The target was a DUF559 domain-containing protein from a Caulobacteraceae bacterium.

Target sequence: MKPATKFEILWRSLGGCELKKEYQFAPKRKFRMDYYGETNGKRFCVELEGGIYVRGRHTRPSGFLRDMEKYNLAAQLGIFVFRIPSHNISAEWIVPILKGLK

Starting minibinder: MEKRYEILKYFKKNGDLEEFAEQFKDSGSKEDKYNFLFSIEILEEFAETGSEEDRDDFYEILVQIFEVYQKRNKEKQ

Here is the predicted structure of the unmutated complex.
């Protein structure tokens, strides 16, 4: 089963709010979030992070710096950033996110 | 562990997720039961056409969901 499919099933079944996929959170930048949502007056995203254990750090220096810019901009815009390892999509990772959004 | 095994055994034997959801409807809140039923559409697609690996993955996901519902129900009491 694809990681995105596992995430979406668990998220909905555990009571997660509706999410937008591949969301461009800043109109003048090409940054996109895997999932974006709004609930209880909070703006947030969930990122599924691949390649954590298979190849170690696969981010090139430019990609790593681009991620820093992306997440700093999200913070400036009041968007909470949650990150889940794509190889271990589970309730263990999702339940704390849901609790934090209440 | 034994609860998880029985759930997987039930799905392999019956193959009817709505009957499973009804059996455990009092394990969680009304909202949890309702959200679980929305997942049945996806599961029915995998049960009809999915590989054995996809079905096993989905059964493991269902066990995790059920365990969360049970914990939430205990916290309510």
């Amino acid at each position: 089963m694809k990681p995105a499919t596992k995430f979406e099933i668990l998220w909905r079944s555990l009571g997660g709010c509706e999410l937008k996929k591949e969301y461009q959170f800043a109109p003048k930048r090409k940054f996109r979030m895997d999932y974006y949502g709004e609930t209880n007056g909070k703006r947030f995203c969930v990122e599924l992070e691949g390649g954590i254990y298979v190849r170690g750090r696969h981010t090139r220096p430019s990609g790593f710096l681009r991620d820093m810019e992306k997440y700093n901009l999200a913070a400036q815009l009041g968007i909470f950033v949650f990150r889940i390892p794509s190889h271990n999509i589970s309730a263990e990772w999702i339940v704390p996110i849901l609790k934090g959004l209440k | 562990m034994e609860k998880r095994y029985e759930i997987l055994k039930y799905f392999k034997k019956n193959g009817d997720l709505e009957e499973f959801a009804e059996q455990f409807k009092d394990s969680g809140s009304k909202e949890d039961k309702y959200n679980f039923l929305f997942s049945i559409e996806i599961l029915e697609e995998f049960a009809e056409t999915g590989s054995e690996e996809d079905r096993d993955d989905f059964y493991e996901i269902l066990v995790q969901i059920f365990e969360v519902y049970q914990k939430r129900n205990k916290e309510k009491q």

Nothing was measured in a lab: all structures and effects on binding were computed.

The first design was F36M/F38Y/D57M. On binder helix 3, F36 had no steady target contact and F38 rested on the target's R12. On helix 4, D57 lay against the target's M1 and K6, hydrogen-bonding to the M1 backbone and forming a salt bridge with K6. With these swaps, the binder was predicted to bind less readily than the start. No reliable pose emerged, though methionine could not have kept aspartate's salt bridge. The start remained the working design.

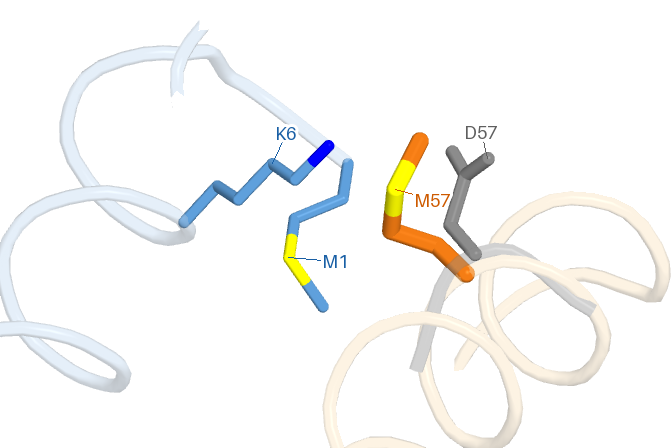
D57M beside the target's M1 and K6, with the old side chain gray, the new one orange and target residues blue. In every panel, a dashed line is a polar contact in that particular model; a bond that most other predictions lack is treated as absent in the text.

N35R/F38W/S39D changed three helix 3 residues: N35 touched the target's S13, F38 its R12, and S39 hydrogen-bonded to S13. Carrying these swaps, the binder was expected to bind worse than the working design. Its placement was uncertain. Two new charges near the small, neutral S13 may have been hard to accommodate.

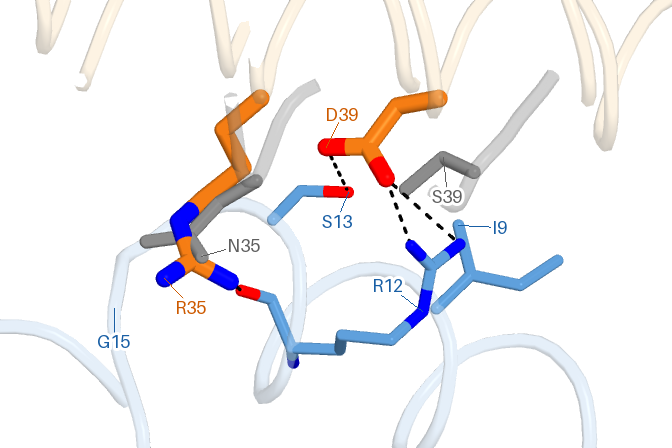
N35R and S39D with the target's I9, R12, S13 and G15.

S39H/D57Y/I61Y replaced the hydrogen-bond partner of the target's S13, the salt-bridge partner of its K6, and I61, which nestled against its M1, K6 and L10. The computed verdict was greatly reduced binding. No dependable pose was found, perhaps because three rings crowded sites that had held smaller side chains.

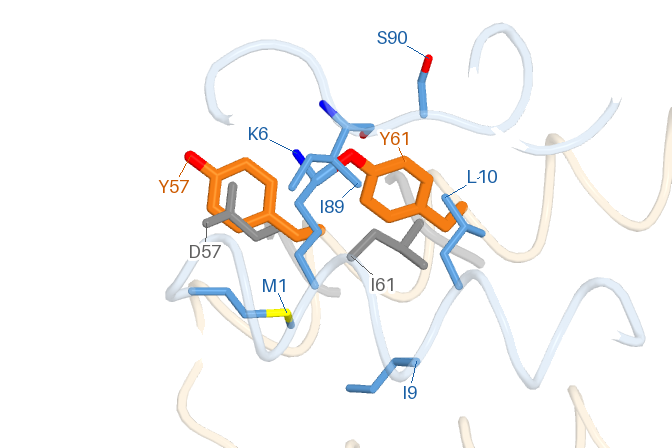
I61Y and D57Y with the target's M1, K6, I9, L10, I89 and S90.

S39V/F46Y/A47R stayed within helix 3, where S39 bonded to the target's S13, F46 leaned on its T5, and A47 made no lasting contact. The binder was now predicted to bind more readily, and this became the working design. V39 touched the target's I9, R12 and S13, Y46 reached M1 as well as T5, and R47 stayed clear. Broader packing plausibly outweighed the lost hydrogen bond, though no swap was tested alone.

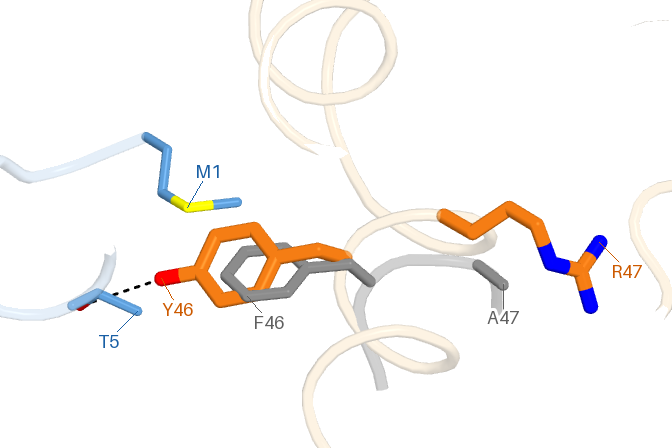
F46Y and A47R with the target's M1 and T5.

Y46F/F58Q removed the hydroxyl from Y46, which lay on the target's M1 and T5, and replaced F58, which only grazed M1. With this pair, modelled binding was worse than the working design's. Both positions kept their contacts, and binder R72 even gained packing against the target's L14, so the contacts did not explain the drop.

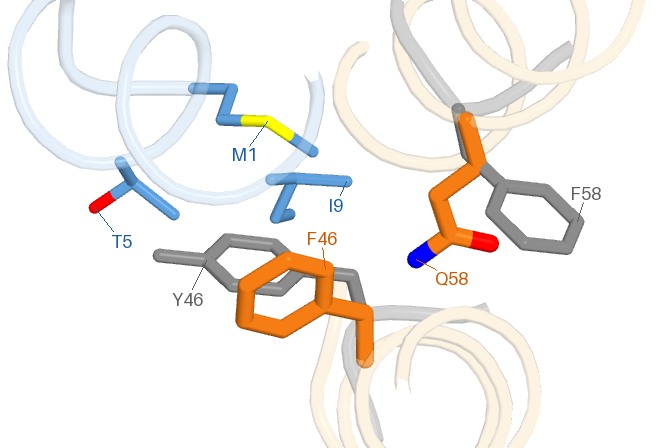
Y46F and F58Q with the target's M1, T5 and I9.

N35L/Y46M/I61Q altered N35, next to the target's S13; Y46, on its M1 and T5; and I61, against its M1, K6 and L10. The prediction was a steep fall in binding, with no trustworthy pose. One possible cause was glutamine's polar amide, which is costly to bury among nonpolar side chains without a hydrogen-bond partner.

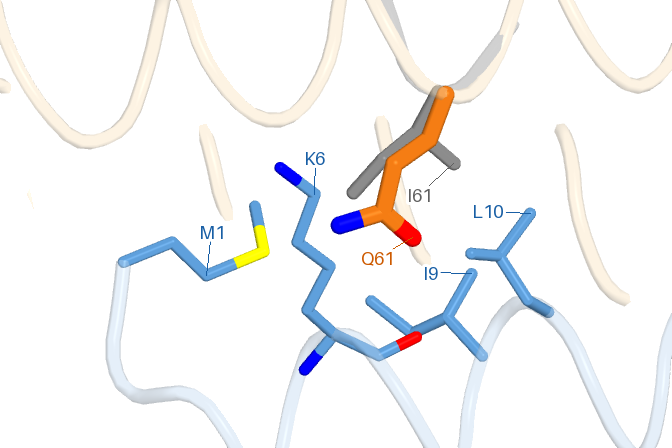
I61Q, overlaid on the earlier design's pose, with the target's M1, K6, I9 and L10.

In F38K/I42F/Q64A, the outgoing F38 touched the target's R12 and I42 its I9, while Q64 met its S90 and hydrogen-bonded to the A91 backbone. The swapped binder was predicted to bind much less readily and could not be placed with confidence. Lysine may have repelled R12, phenylalanine may have been too large beside I9, and alanine had no side-chain group for the hydrogen bond.

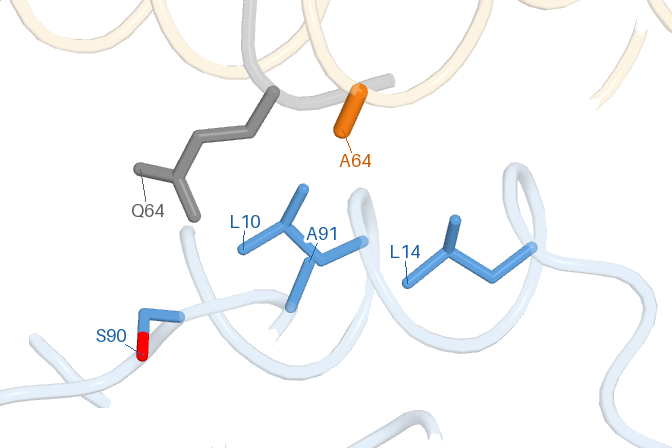
Q64A with the target's L10, L14, S90 and A91.

V39I/I65V/Y69L changed three neighbours of the target's S13. V39 also touched the target's I9 and R12, I65 also touched its L10, and Y69 hydrogen-bonded to the S13 backbone. Carrying them, the binder was expected to bind worse than the working design. I39 kept only S13, V65 traded L10 for L14, and L69 had no steady contact. The lost packing and the missing tyrosine hydroxyl probably both mattered.

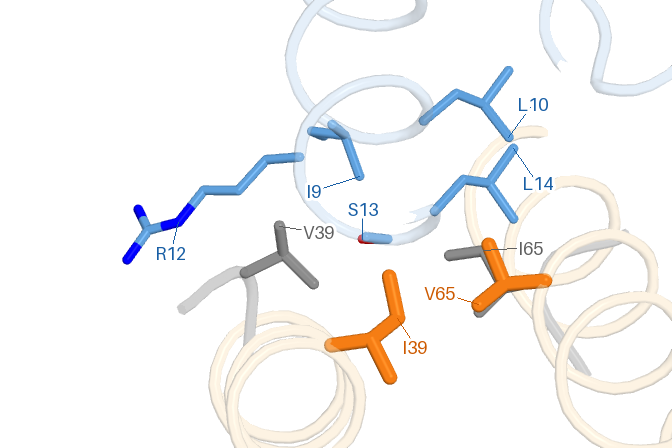
I65V and V39I with the target's I9, L10, R12, S13 and L14.

A21Y/F38W/I61L combined a swap on helix 2, where A21 was out of contact, with swaps at F38, on the target's R12, and I61, on its M1, K6 and L10. The computed verdict was improved binding, making this the working design. W38 and L61 kept the old contacts and each added the target's I9. Binder F58 settled against M1, while Y21 stayed off the target. A wider ring and a differently branched chain apparently enclosed the nonpolar I9 more fully. Tryptophan's earlier showing in N35R/F38W/S39D may therefore have reflected its companions.

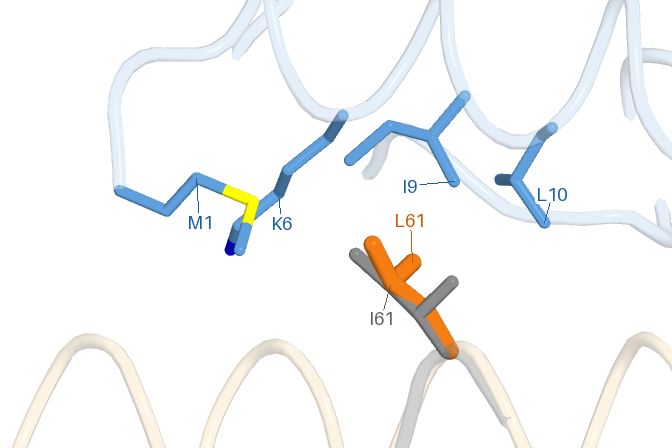
I61L with the target's M1, K6, I9 and L10.

I42Q/L61I/E75Y changed two residues touching the target's I9, namely I42 and L61, plus E75, which brushed its K99. The binder was now predicted to bind far less readily. Q42 hardly reached I9, I61 lost it while keeping M1, K6 and L10, and Y75 made no steady contact. Binder V39 picked up I9, but that seemingly could not replace the nonpolar cover removed.

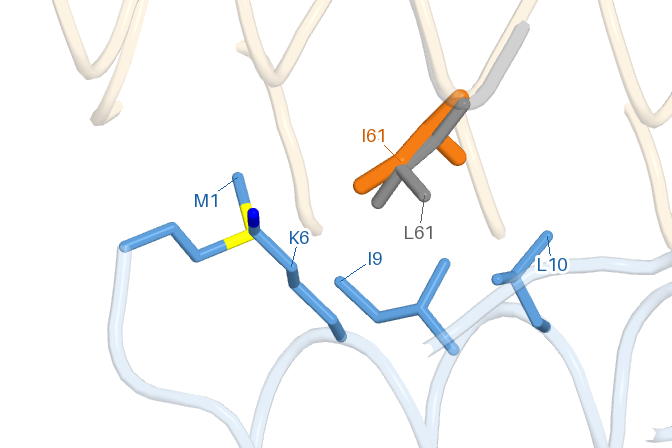
L61I with the target's M1, K6, I9 and L10.

E31T/W38F replaced E31, which skimmed the target's G15, and W38, which spanned its I9 and R12. With these swaps, modelled binding fell below the working design's. T31 was out of contact and F38 touched only R12. Losing I9 again seemed the likelier cause, although E31T could have contributed.

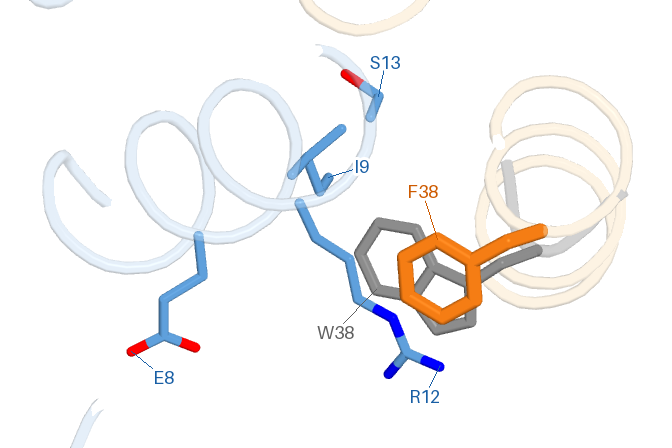
W38F with the target's E8, I9, R12 and S13.

L8K/D54E changed L8 on helix 1, which had no regular target contact, and D54, which hydrogen-bonded to the backbone of the target's M1. The predicted verdict was essentially unchanged binding, and neither swap was kept. K8 stayed away from the target, and the longer E54 only grazed M1. Either the hydrogen bond mattered little or L8K offset its loss.

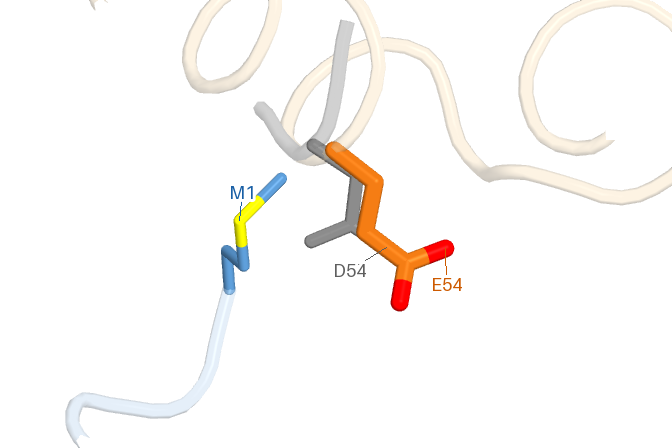
D54E with the target's M1.

E31P/D57L replaced E31, in faint contact with the target's G15, and D57, which held its M1 backbone and K6. The resulting binder was predicted to bind far less readily and had no reliable pose. Leucine could make neither of aspartate's polar bonds, and proline may also have disturbed helix 3.

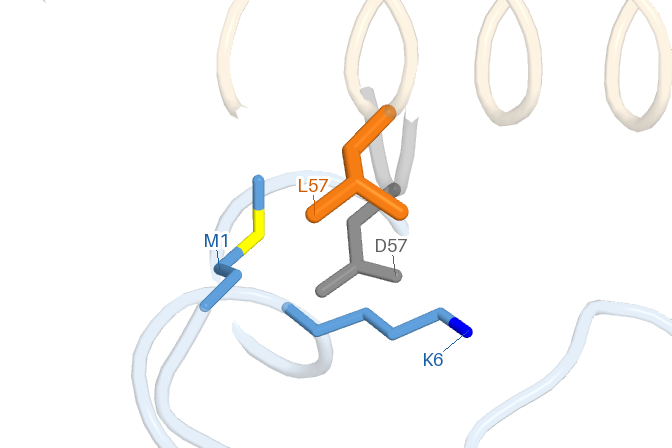
D57L with the target's M1 and K6.

V39A/D54L/R72M shortened V39, by then only lightly touching the target's S13, and replaced D54 and R72, which hydrogen-bonded to the backbone of its M1 and L14 respectively. Carrying these, the binder was expected to bind much worse than the working design. Its position was unresolved. Removing polar anchors at both ends of the helix 4 contact surface may have been too much.

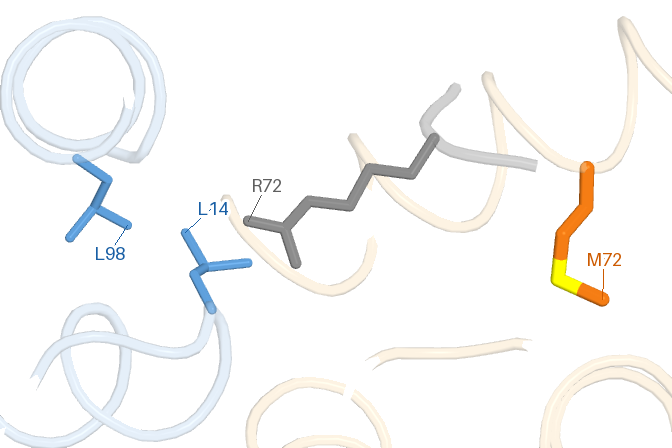
R72M, overlaid on the earlier design's pose, with the target's L14 and L98.

I42H/L61H put histidine in place of I42, on the target's I9, and L61, on its M1, K6, I9 and L10. The computed verdict was sharply reduced binding, without a credible pose. Flat, polar rings were probably poor substitutes for aliphatic chains on this largely nonpolar patch.

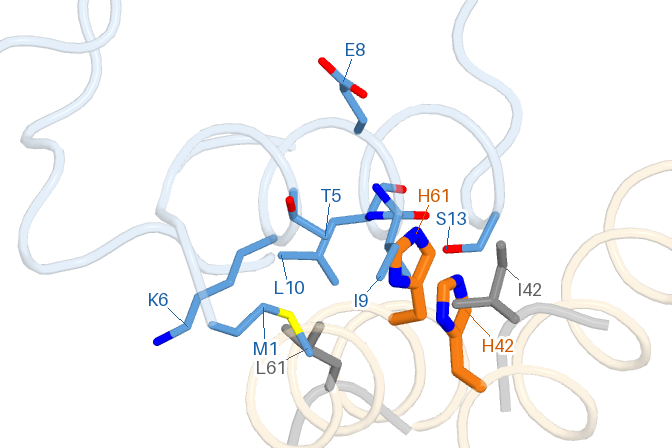
L61H and I42H, overlaid on the earlier design's pose, with the target's M1, T5, K6, E8, I9, L10 and S13.

L8K/N73I changed L8 on helix 1 and N73 on helix 4, neither in steady contact with the target. The binder was now predicted to bind more readily and became the working design. Neither new residue engaged the target, so the contacts offered no explanation. An indirect effect on the binder's fold was possible, but neither swap was tested alone.

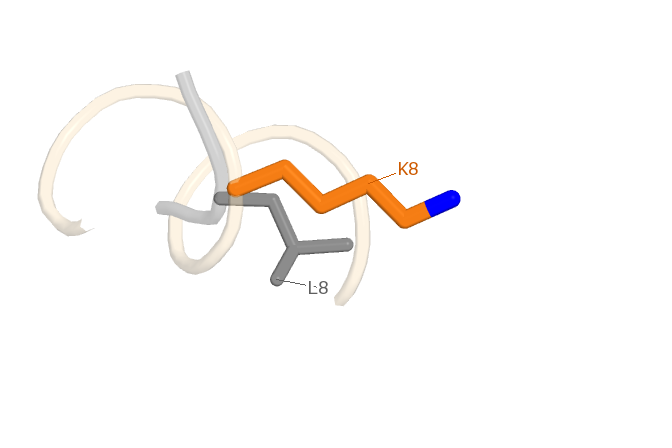
L8K, with no target residue near enough to be drawn.

E31D/D57V/L61Y altered E31, at the fringe by the target's G15; D57, bonded to its M1 and K6; and L61, against its M1, K6, I9 and L10. With this set, modelled binding was far worse than the working design's, and no pose was dependable. As in S39H/D57Y/I61Y, the loss of aspartate came with a bulky ring at binder position 61, and either could have been responsible.

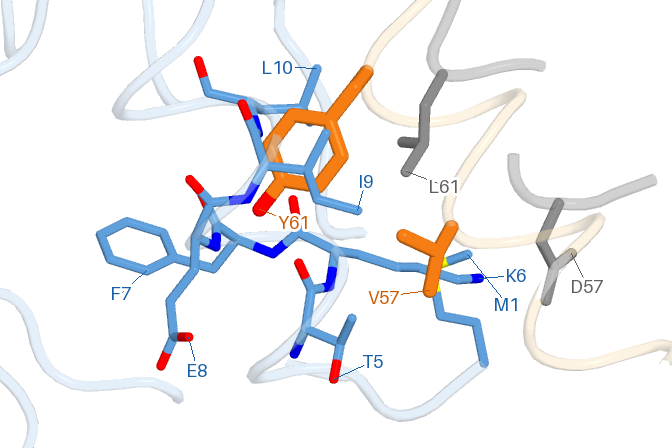
L61Y and D57V, overlaid on the earlier design's pose, with the target's M1, T5, K6, F7, E8, I9 and L10.

Y46R/L61F/R72N replaced Y46, on the target's M1; L61, among its M1, K6, I9 and L10; and R72, bonded to its L14 backbone. The predicted verdict was greatly reduced binding, again with uncertain placement. Phenylalanine is nonpolar, so any trouble at binder position 61 probably came from size or shape. Asparagine may also have been too short to reach L14.

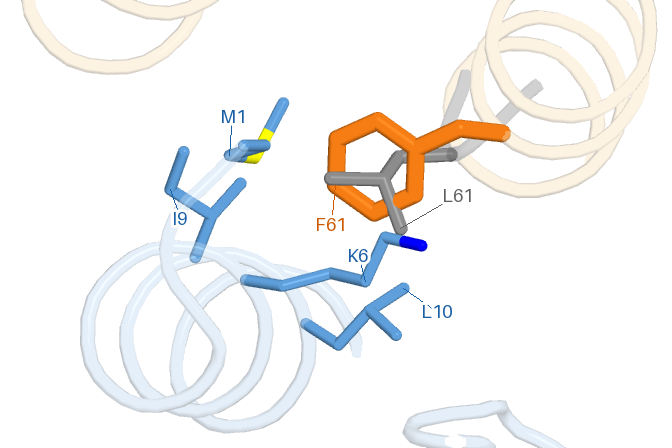
L61F with the target's M1, K6, I9 and L10.

The best design overall was the one reached with L8K/N73I, which carried L8K/A21Y/F38W/S39V/F46Y/A47R/I61L/N73I relative to the start. It was predicted to bind far better than the start, with a confidently modelled interface.

Final minibinder: MEKRYEIKKYFKKNGDLEEFYEQFKDSGSKEDKYNFLWVIEILEEYRETGSEEDRDDFYELLVQIFEVYQKRIKEKQ

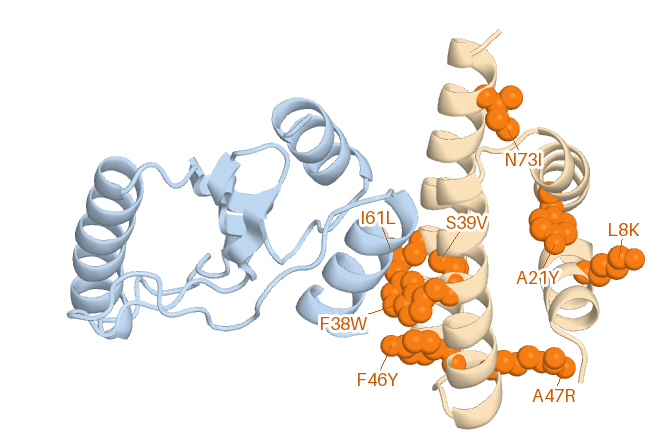
The final complex, with the target pale blue, the binder pale orange and side chains that differ from the start as orange spheres.

Since swaps always came in groups, the preferences at single positions were inferences. The predictions favored close nonpolar packing from binder helices 3 and 4 around the target's M1, I9, L10 and L14. Around the target's I9, that meant binder W38, which also lay on R12, together with I42, F58 and L61. Binder Y46 covered the target's M1, V39 met S13, and I65 and V68 carried the packing on to L14 and V95.

The predictions also favored keeping the polar partners around this patch, above all binder D57 for the target's K6 and M1 backbone. Binder N35, Q64, Y69 and R72 hydrogen-bonded to the backbone of the target's R12, A91, S13 and L14 respectively. Binder D54 bonded to M1 too, but one design lost that bond with no clear predicted cost. The changes to avoid were those that recurred in designs with weaker predicted binding: uncharged replacements for D57, polar or aromatic side chains at binder positions 42 and 61, and swaps that uncovered the target's I9.